# Designing a minibinder for an Anaeramoeba flamelloides lipid transfer protein

The starting design is a helical minibinder of 66 residues, set against a phosphatidylglycerol/phosphatidylinositol transfer protein from Anaeramoeba flamelloides. All structures and binding outcomes here are computed, not measured.

Target sequence: MLKLLIVLLLVSTIYCKSWELCSSSEKDILTVKTVSIVPEPIQKGKNVTITFDGTLSEAIKDPANIHLEVYMSGIKIFTKDMDMCTAQNDVPCPISAGEHKLSQSFEVPAFVPTGEFTGKIVATNYDKKEVICIKFDEKIQG

Starting binder: EDPPSEKELKDFVEILDLGLDYIFNGNTAFKKKYEELGGSFDDNKPSPAAAVVFAPAAILVLALRQ

This is the structural model for those sequences.
Amino acid sequence: MLKLLIVLLLVSTIYCKSWELCSSSEKDILTVKTVSIVPEPIQKGKNVTITFDGTLSEAIKDPANIHLEVYMSGIKIFTKDMDMCTAQNDVPCPISAGEHKLSQSFEVPAFVPTGEFTGKIVATNYDKKEVICIKFDEKIQG
Amino acid sequence: EDPPSEKELKDFVEILDLGLDYIFNGNTAFKKKYEELGGSFDDNKPSPAAAVVFAPAAILVLALRQ
């Protein structure tokens, strides 16, 4: 009993997801295997470590778009469309089909406001097929 | 915990926009605003813009660009 409870608590810190796929995601080009964000809640002025493992069923080709919406307390505070395949970034398209992995740490600046941020990211390929759609609910504390 | 002030939120929205523009388009206006807000730009670290645009889904987008 106690050992199982300890395992569940440890797992819940890893599996307490701040994100989920949208209901539209059944045919998505990107299949997410793992995402972790440590720690949660995110602590401003401290590091956060992000890991990602996922598989693209087809290449991402120019022009590809990323649409971001960010809300705080139910109010949209920010929205932006970005070109995923810009000539000025270091990762040119096409982005190959297959497995993609990242593990990286970032220091969260102290000037980031504390609070709960929710939102949505939608990535679409050159032919308007959905690459991925994610809803997020992330807390930043300090 | 108190909600952010109107100024704090406006500054955050601006730096978020500039950070995304830096990551995707290379616009260096981000550096000035980041330092104005008290950030330290370090050439030896991963992009400081990624640290600012710190929604989990934005990080998934950065992962795909790696």

The binder meets a largely hydrophobic site built from target strands and loops. Its first helix lies along target Ile77, Phe78 and Met82, with binder Asp17 forming a salt bridge to target Lys80. Binder Ile15, Tyr34 and Leu37 gather around target Phe111. The third helix rests near target Phe106 and Pro109, and the fourth reaches strand residues including Ile50, Phe52 and Ile121.

Each round makes substitutions in the running best, initially this design, and is compared with it.

## Round 1: V52A

Q: Is predicted binding increased, decreased or unchanged by V52A?

A: Essentially unchanged. Binder Val52, in the third helix, rests on target Pro109. The shorter alanine finds no lasting partner, and binder Ala50 loses target Phe106. These contacts seem to matter little here, and the starting design remains the running best.

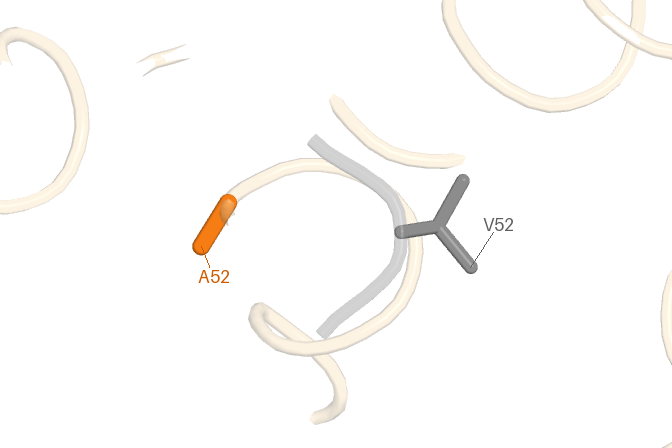
V52A with the old binder laid onto the new pose, the old side chain gray and the new one orange; no target residue, which would be blue, is close enough to be drawn. These views use one predicted model apiece and draw its polar contacts as dashes; the text goes by what most predictions agree on, which may be fewer bonds.

## Round 2: G19A/P48E/A55P

Q: Briefly, what does G19A/P48E/A55P do to modelled binding?

A: It improves it. Binder positions 19 and 48 make no persistent target contact before or after. In the loop preceding the fourth helix, Pro55 reaches target Ile37, Ile42 and Glu138, where alanine had no partner. Binder Leu60 also gains target Ile121 and Ile132.

Proline may stiffen the loop while adding nonpolar surface, and alanine favors a helix more than glycine does, but their shares cannot be separated. All three substitutions carry forward.

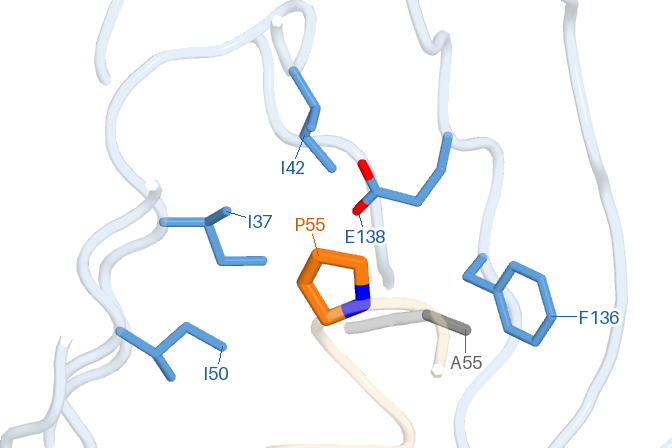
A55P with target Ile37, Ile42, Ile50, Phe136 and Glu138.

## Round 3: F54Y

Q: Does F54Y make the binder bind better in the prediction?

A: No, it binds worse. Binder Phe54, a loop residue, sits among target Val70, Phe117, Phe136 and Ile140. Tyrosine keeps Phe136 and hydrogen-bonds to target Glu138, but leaves the rest of that cluster. Binder Leu60 also loses target Ile121. The hydroxyl probably suits these oily surroundings poorly, and satisfying it may disturb the nearby fit. Phe54 stays.

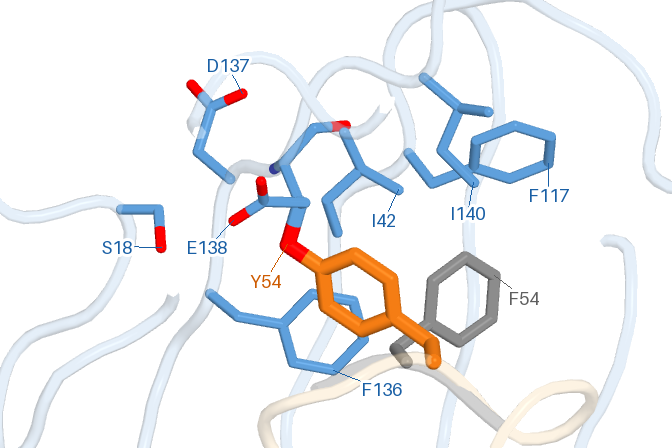
F54Y with target residues including Phe117, Phe136, Glu138 and Ile140.

## Round 4: V52A

Q: Made in the current running best, does V52A bring stronger computed binding?

A: Yes, stronger binding results. Binder Val52 now lies against target Phe111, and alanine meets target Phe106 instead. Binder Phe12 trades target Val112 for Ile77, Val13 gains target Phe78, and Pro55 moves from target Ile37 and Glu138 to Val48.

The same substitution was neutral in round 1, so its value depends on the rest of the binder. With the round 2 changes present, a smaller side chain may let the helices settle more comfortably. Ala52 is kept.

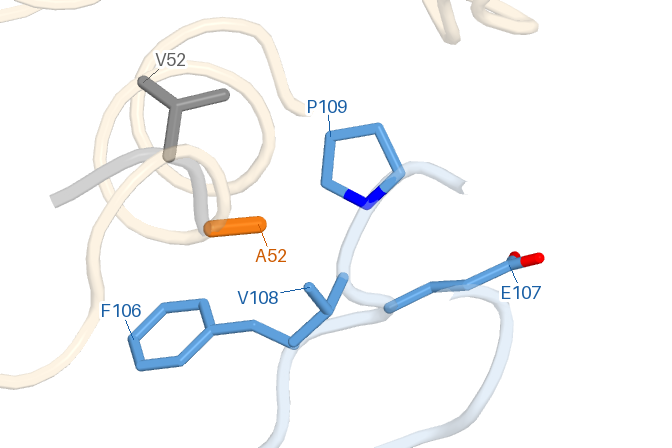
V52A with the old binder laid onto the new pose, beside target Phe106, Glu107, Val108 and Pro109.

## Round 5: F24M/L37E

Q: Is the binder with F24M/L37E predicted to be weaker or stronger?

A: Neither. Binder Phe24, at the end of the first helix, covers target Ile66, Met82, Asp83 and Met84 and makes a backbone hydrogen bond to Thr86. Methionine retains only Met82. In the second helix, Glu37 touches target Phe111 as leucine did. A new salt bridge from binder Asp21 to target Lys80 may offset the lost packing. Neither substitution is kept.

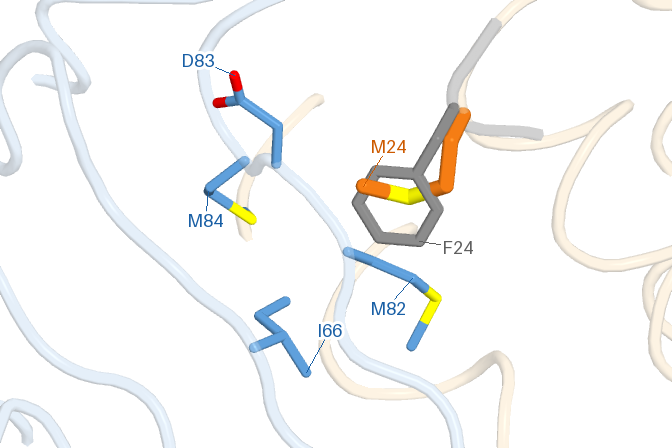
F24M with target Ile66, Met82, Asp83 and Met84.

## Round 6: L37F

Q: Is modelled binding lower or higher after L37F?

A: Neither; it is about the same. Binder residue 37 leans on target Phe111 whether it is leucine or phenylalanine, and the ring finds no further partner. Since glutamate also held this contact, the position appears tolerant. Leu37 stays.

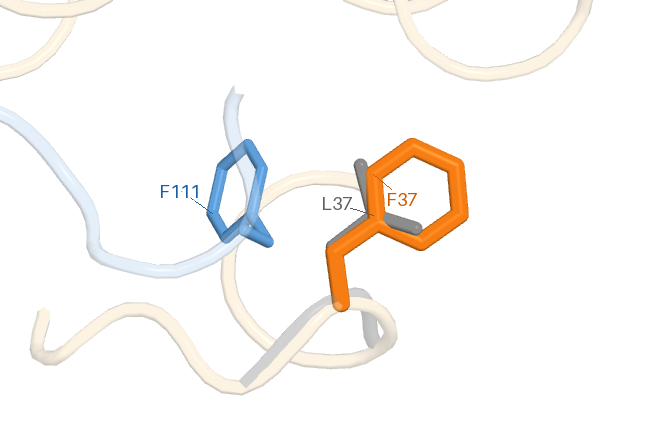
L37F with target Phe111.

## Round 7: L9G/Q66L

Q: Would you class predicted binding with L9G/Q66L as increased, decreased or unchanged?

A: Decreased. Binder Leu9 only grazes target Met72, and the terminal Gln66 only brushes target Lys101. Neither replacement holds a contact, while binder Phe12 regains target Val112. Such small changes hardly explain the decline. Glycine may destabilize the first helix, although it is not tested alone. Both substitutions are dropped.

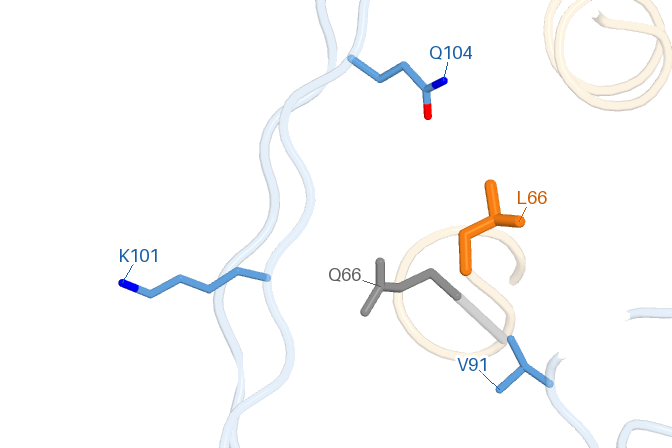
Q66L with target Val91, Lys101 and Gln104.

## Round 8: A52V/L62F/A63F/L64A

Q: In short, how does A52V/L62F/A63F/L64A affect computed binding?

A: It impairs it. The pose shifts, and binder Val52 returns from target Phe106 to Phe111. In the fourth helix, Phe62 keeps target Leu102 and trades Phe106 for Phe52 and His100. Binder residue 63, now phenylalanine, leaves target Phe52 and Leu102 for Ile132.

Binder Leu64 had nestled among target Leu30, Leu56, Met84 and His100, whereas alanine merely skims target Val91. Adding bulk while removing it next door plausibly spoils the helix's fit, but no single substitution can be blamed. None is kept.

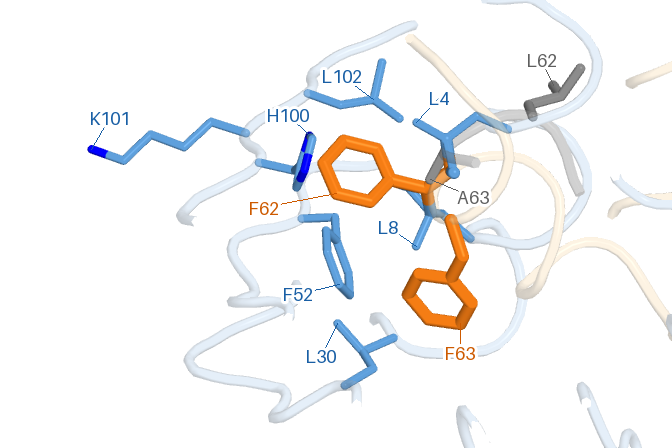
A63F and L62F with the old binder laid onto the new pose, near target residues including Leu30, Phe52, His100 and Leu102.

## Round 9: V13H/F24Y/L37I/L64S

Q: Is V13H/F24Y/L37I/L64S expected to improve binding?

A: No, predicted binding is worse. Binder His13 still meets target Phe78, and Ile37 still meets target Phe111. Tyr24 preserves the packing of phenylalanine but loses the backbone hydrogen bond to target Thr86.

The sharpest change is at binder position 64, where small, polar serine gives up leucine's pocket and only brushes target Met84, Pro92 and Ile95. That is a plausible cause, though it is not isolated. The running best stands.

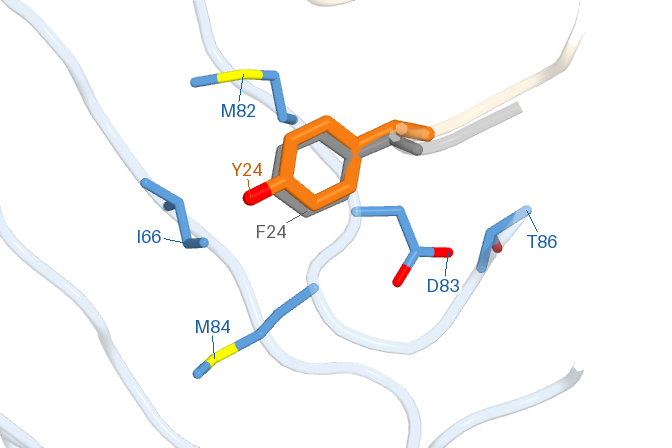
F24Y with target Ile66, Met82, Asp83, Met84 and Thr86.

## Round 10: I59S/L64V

Q: Does I59S/L64V give stronger modelled binding than the running best?

A: No, binding weakens greatly. Binder Ile59 presses into target Val35, Ile50 and Phe52, while serine only grazes target Ile50 and Leu102. Binder Val64 keeps target Met84 and adds Ile95, but loses Leu30, Leu56 and His100. Shrinking both side chains probably leaves hydrophobic space unfilled around the fourth helix. Both substitutions are discarded.

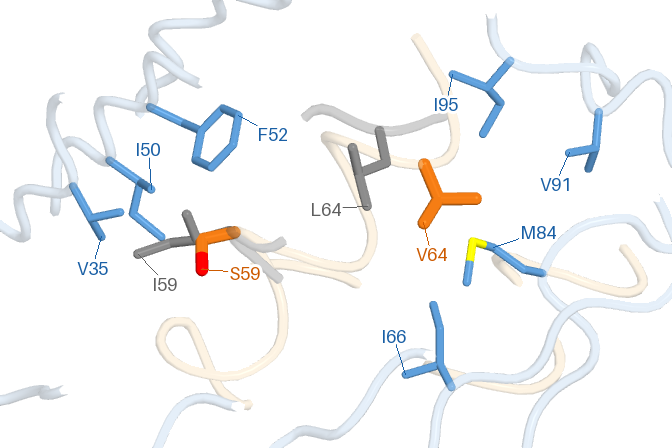
L64V and I59S with target residues including Val35, Ile50, Phe52, Met84 and Ile95.

## Round 11: L60E

Q: Weaker or stronger in the prediction: the binder with L60E?

A: Weaker. Binder Leu60, in the fourth helix, contacts target Ile132. Glutamate lies against target Phe52 instead and forms no salt bridge, while binder Leu62 loses target Leu102 and Phe106. Burying a carboxylate among nonpolar side chains is costly, which likely accounts for the result. Leu60 stays.

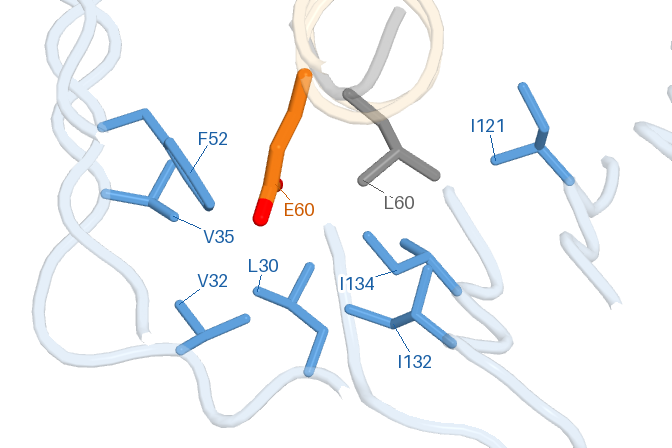
L60E with target residues including Val35, Phe52, Ile121, Ile132 and Ile134.

## Round 12: I15F

Q: After I15F, is computed binding lower or higher?

A: Much lower. Binder residue 15, in the first helix, touches target Phe111 before and after. Elsewhere, binder Phe12 loses target Ile77 and Leu64 loses target Leu30. The contacts do not explain so large a drop, though the ring may crowd its neighbors and displace the helices. Ile15 stays.

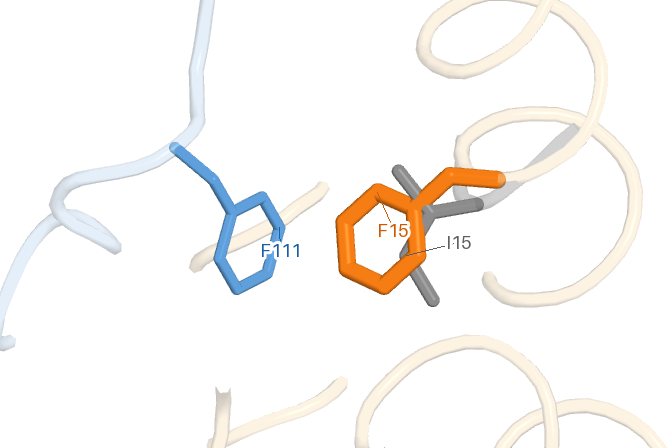
I15F with target Phe111.

## Round 13: A52Y/A57N

Q: Does A52Y/A57N leave predicted binding increased, decreased or unchanged?

A: Decreased, by a wide margin. Binder Tyr52 lies on target Pro109 rather than alanine's partner, Phe106. In the fourth helix, Ala57 had fitted against target Leu68, but asparagine only just reaches target Ile121. Binder Glu48, Pro55 and Leu64 also lose contacts. Extra bulk at 52, a polar amide in nonpolar surroundings at 57, or both could be responsible. The alanines stay.

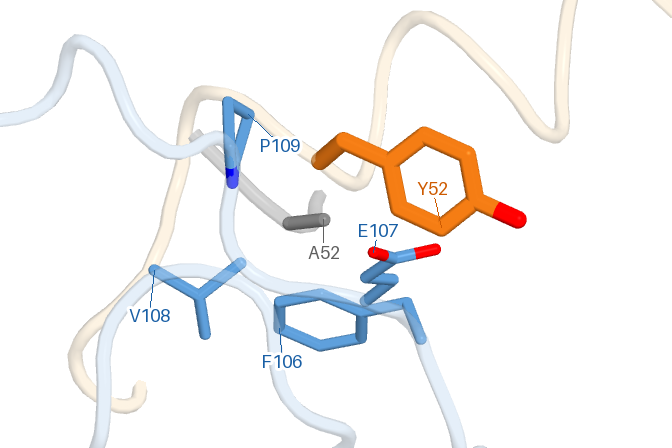
A52Y with target Phe106, Glu107, Val108 and Pro109.

## Round 14: N27G/S47N

Q: Briefly, what becomes of modelled binding with N27G/S47N?

A: It improves. Neither binder position holds a target contact before or after, so the contacts offer no explanation. Glycine may ease the turn in the loop after the first helix, or Asn47 may suit the third helix near its start. Both carry forward.

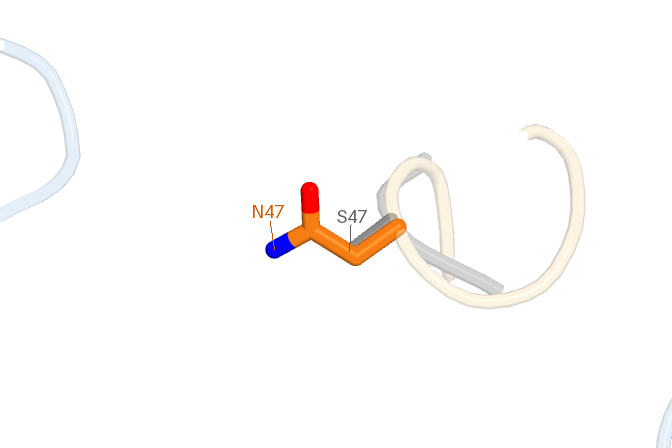
S47N, with no target residue close enough to be drawn.

## Round 15: E6K/L20F/A49K/F54M

Q: Does E6K/L20F/A49K/F54M help the binder in the prediction?

A: Yes, binding goes up. Binder Phe20 keeps leucine's contacts with target Phe78, Lys80 and Met82 and extends to Leu68. Binder Lys49 forms a salt bridge with target Glu107, where alanine had no partner. Position 6 stays clear of the target.

Binder Tyr22 and Phe24 gain backbone hydrogen bonds to target Gln88, although Phe24 loses target Asp83 and Met84. Met54 gives up phenylalanine's hydrophobic cluster altogether, so that cluster is dispensable in this combination. The larger ring at 20 and the charge pair are plausible contributors, but neither is isolated. All four substitutions carry forward.

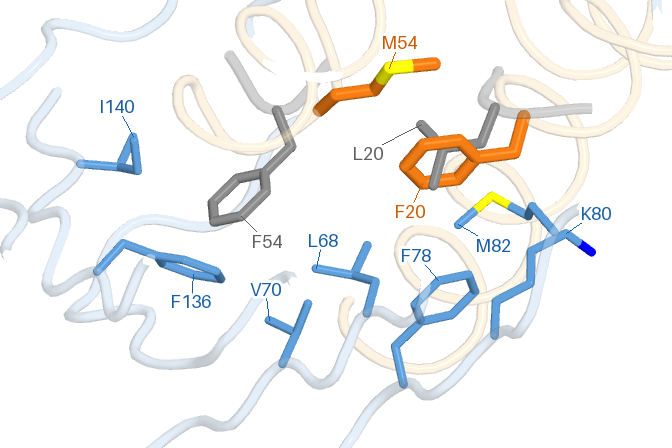
L20F and F54M with target residues including Leu68, Val70, Phe78, Lys80, Met82 and Phe136.

## Round 16: I23V/E48R

Q: Is binding with I23V/E48R predicted to be stronger than that of the running best?

A: No, it weakens. Binder position 23 only skims the target loop around Gln88 with either side chain. Binder Glu48 now hydrogen-bonds to target Gln104, and arginine exchanges this for contact with target Phe106. Binder Phe24 also loses its backbone bond to target Gln88. These lost hydrogen bonds may explain the decline. Neither substitution is kept.

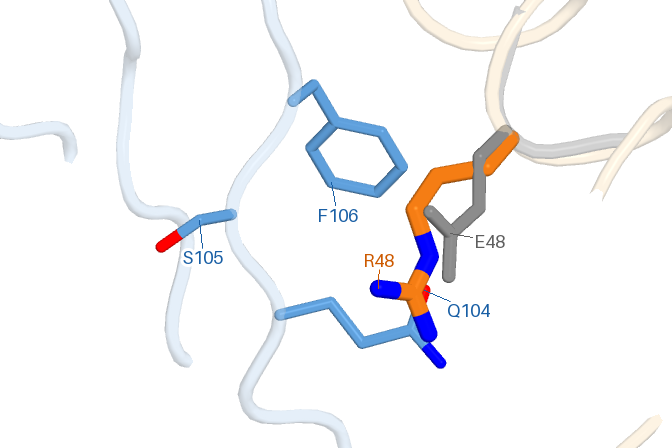
E48R with target Gln104, Ser105 and Phe106.

## Round 17: A52I/R65F

Q: Is the binder with A52I/R65F modelled as weaker or stronger?

A: Far weaker. Binder Ala52 sits lightly beside the target stretch from Phe106 to Pro109, and isoleucine presses on both ends of it. Binder Glu48 loses its hydrogen bond to target Gln104.

In the fourth helix, Arg65 hydrogen-bonds to the backbone of target Met84 and Thr86. Phenylalanine touches target Met84, Val91 and Ile95, but its ring cannot donate those bonds. The added nonpolar contact apparently fails to repay the polar losses. Both substitutions are dropped.

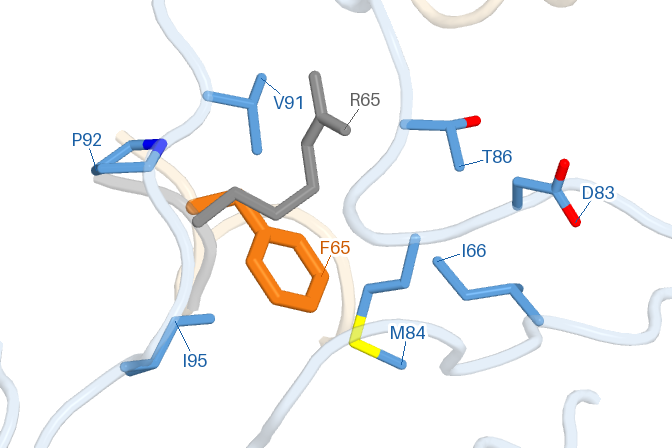
R65F with target residues including Met84, Thr86, Val91, Pro92 and Ile95.

## Round 18: F20L/E48P/V53A

Q: Is predicted binding lower or higher after F20L/E48P/V53A?

A: Much lower. Binder Leu20 no longer reaches target Leu68. Pro48 cannot make glutamate's hydrogen bond to target Gln104 and only brushes target Phe106. In the third helix, Val53 had covered target Pro109 and Phe111, whereas alanine just grazes target Val112. The backbone bonds to target Gln88 vanish too. The losses probably add up, and none of these substitutions is kept.

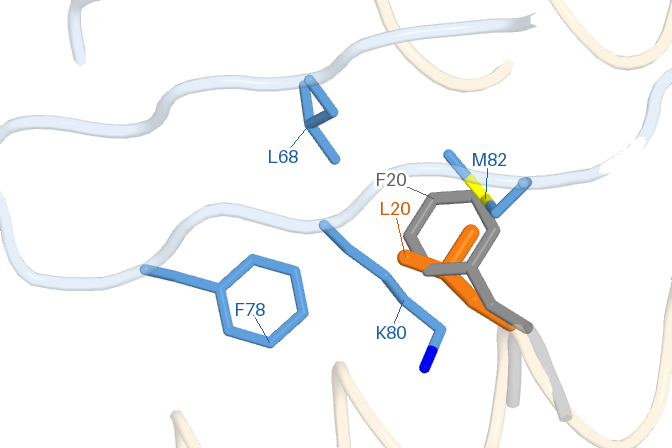
F20L with target Leu68, Phe78, Lys80 and Met82.

## What this target wants from a binder

The best design overall comes from round 15 and carries E6K/G19A/L20F/N27G/S47N/P48E/A49K/V52A/F54M/A55P. It is predicted to bind far better than the start, with a confidently modelled interface.

Final binder: EDPPSKKELKDFVEILDLAFDYIFNGGTAFKKKYEELGGSFDDNKPNEKAAAVMPPAAILVLALRQ

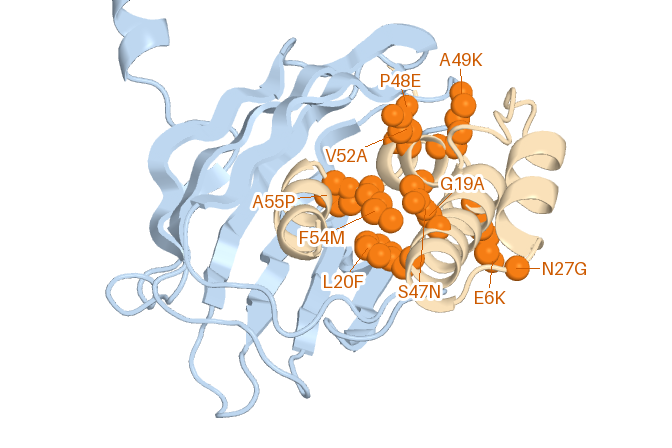
The whole final complex, with the target pale blue, the binder pale orange and side chains that differ from the start as orange spheres.

The predictions favor a hydrophobic fourth helix. Binder Ile59, Leu60 and Leu64 supply sizeable aliphatic side chains to the target surface formed by Leu30, Val35, Ile50, Phe52, Met84 and Ile134. Pro55 and Pro56 lead into that helix against target Phe136 and Ile37, respectively. On the first helix, the favored design sets Phe20 against target Leu68, Phe78 and Met82, and Phe12 against target Val112, Pro113 and Phe117. Binder Ile15, Tyr34, Leu37 and Val53 surround target Phe111, with position 37 tolerating some variety.

Polar groups are favored where they have partners: binder Asp17 with target Lys80, Glu48 with target Gln104, Lys49 with target Glu107, and Arg65 with the target backbone at Met84 and Thr86. The binder's own backbone at 22 and 24 bonds to target Gln88. Alanine is favored at binder position 52, although its advantage depends on context.

Judged from single substitutions, the predictions disfavor phenylalanine at binder position 15, tyrosine at 54 and glutamate at 60. Less certainly, since these changes come only in combinations, they argue against shrinking 59 or 64, putting large side chains at 52, and giving up the hydrogen bonds at 48 and 65.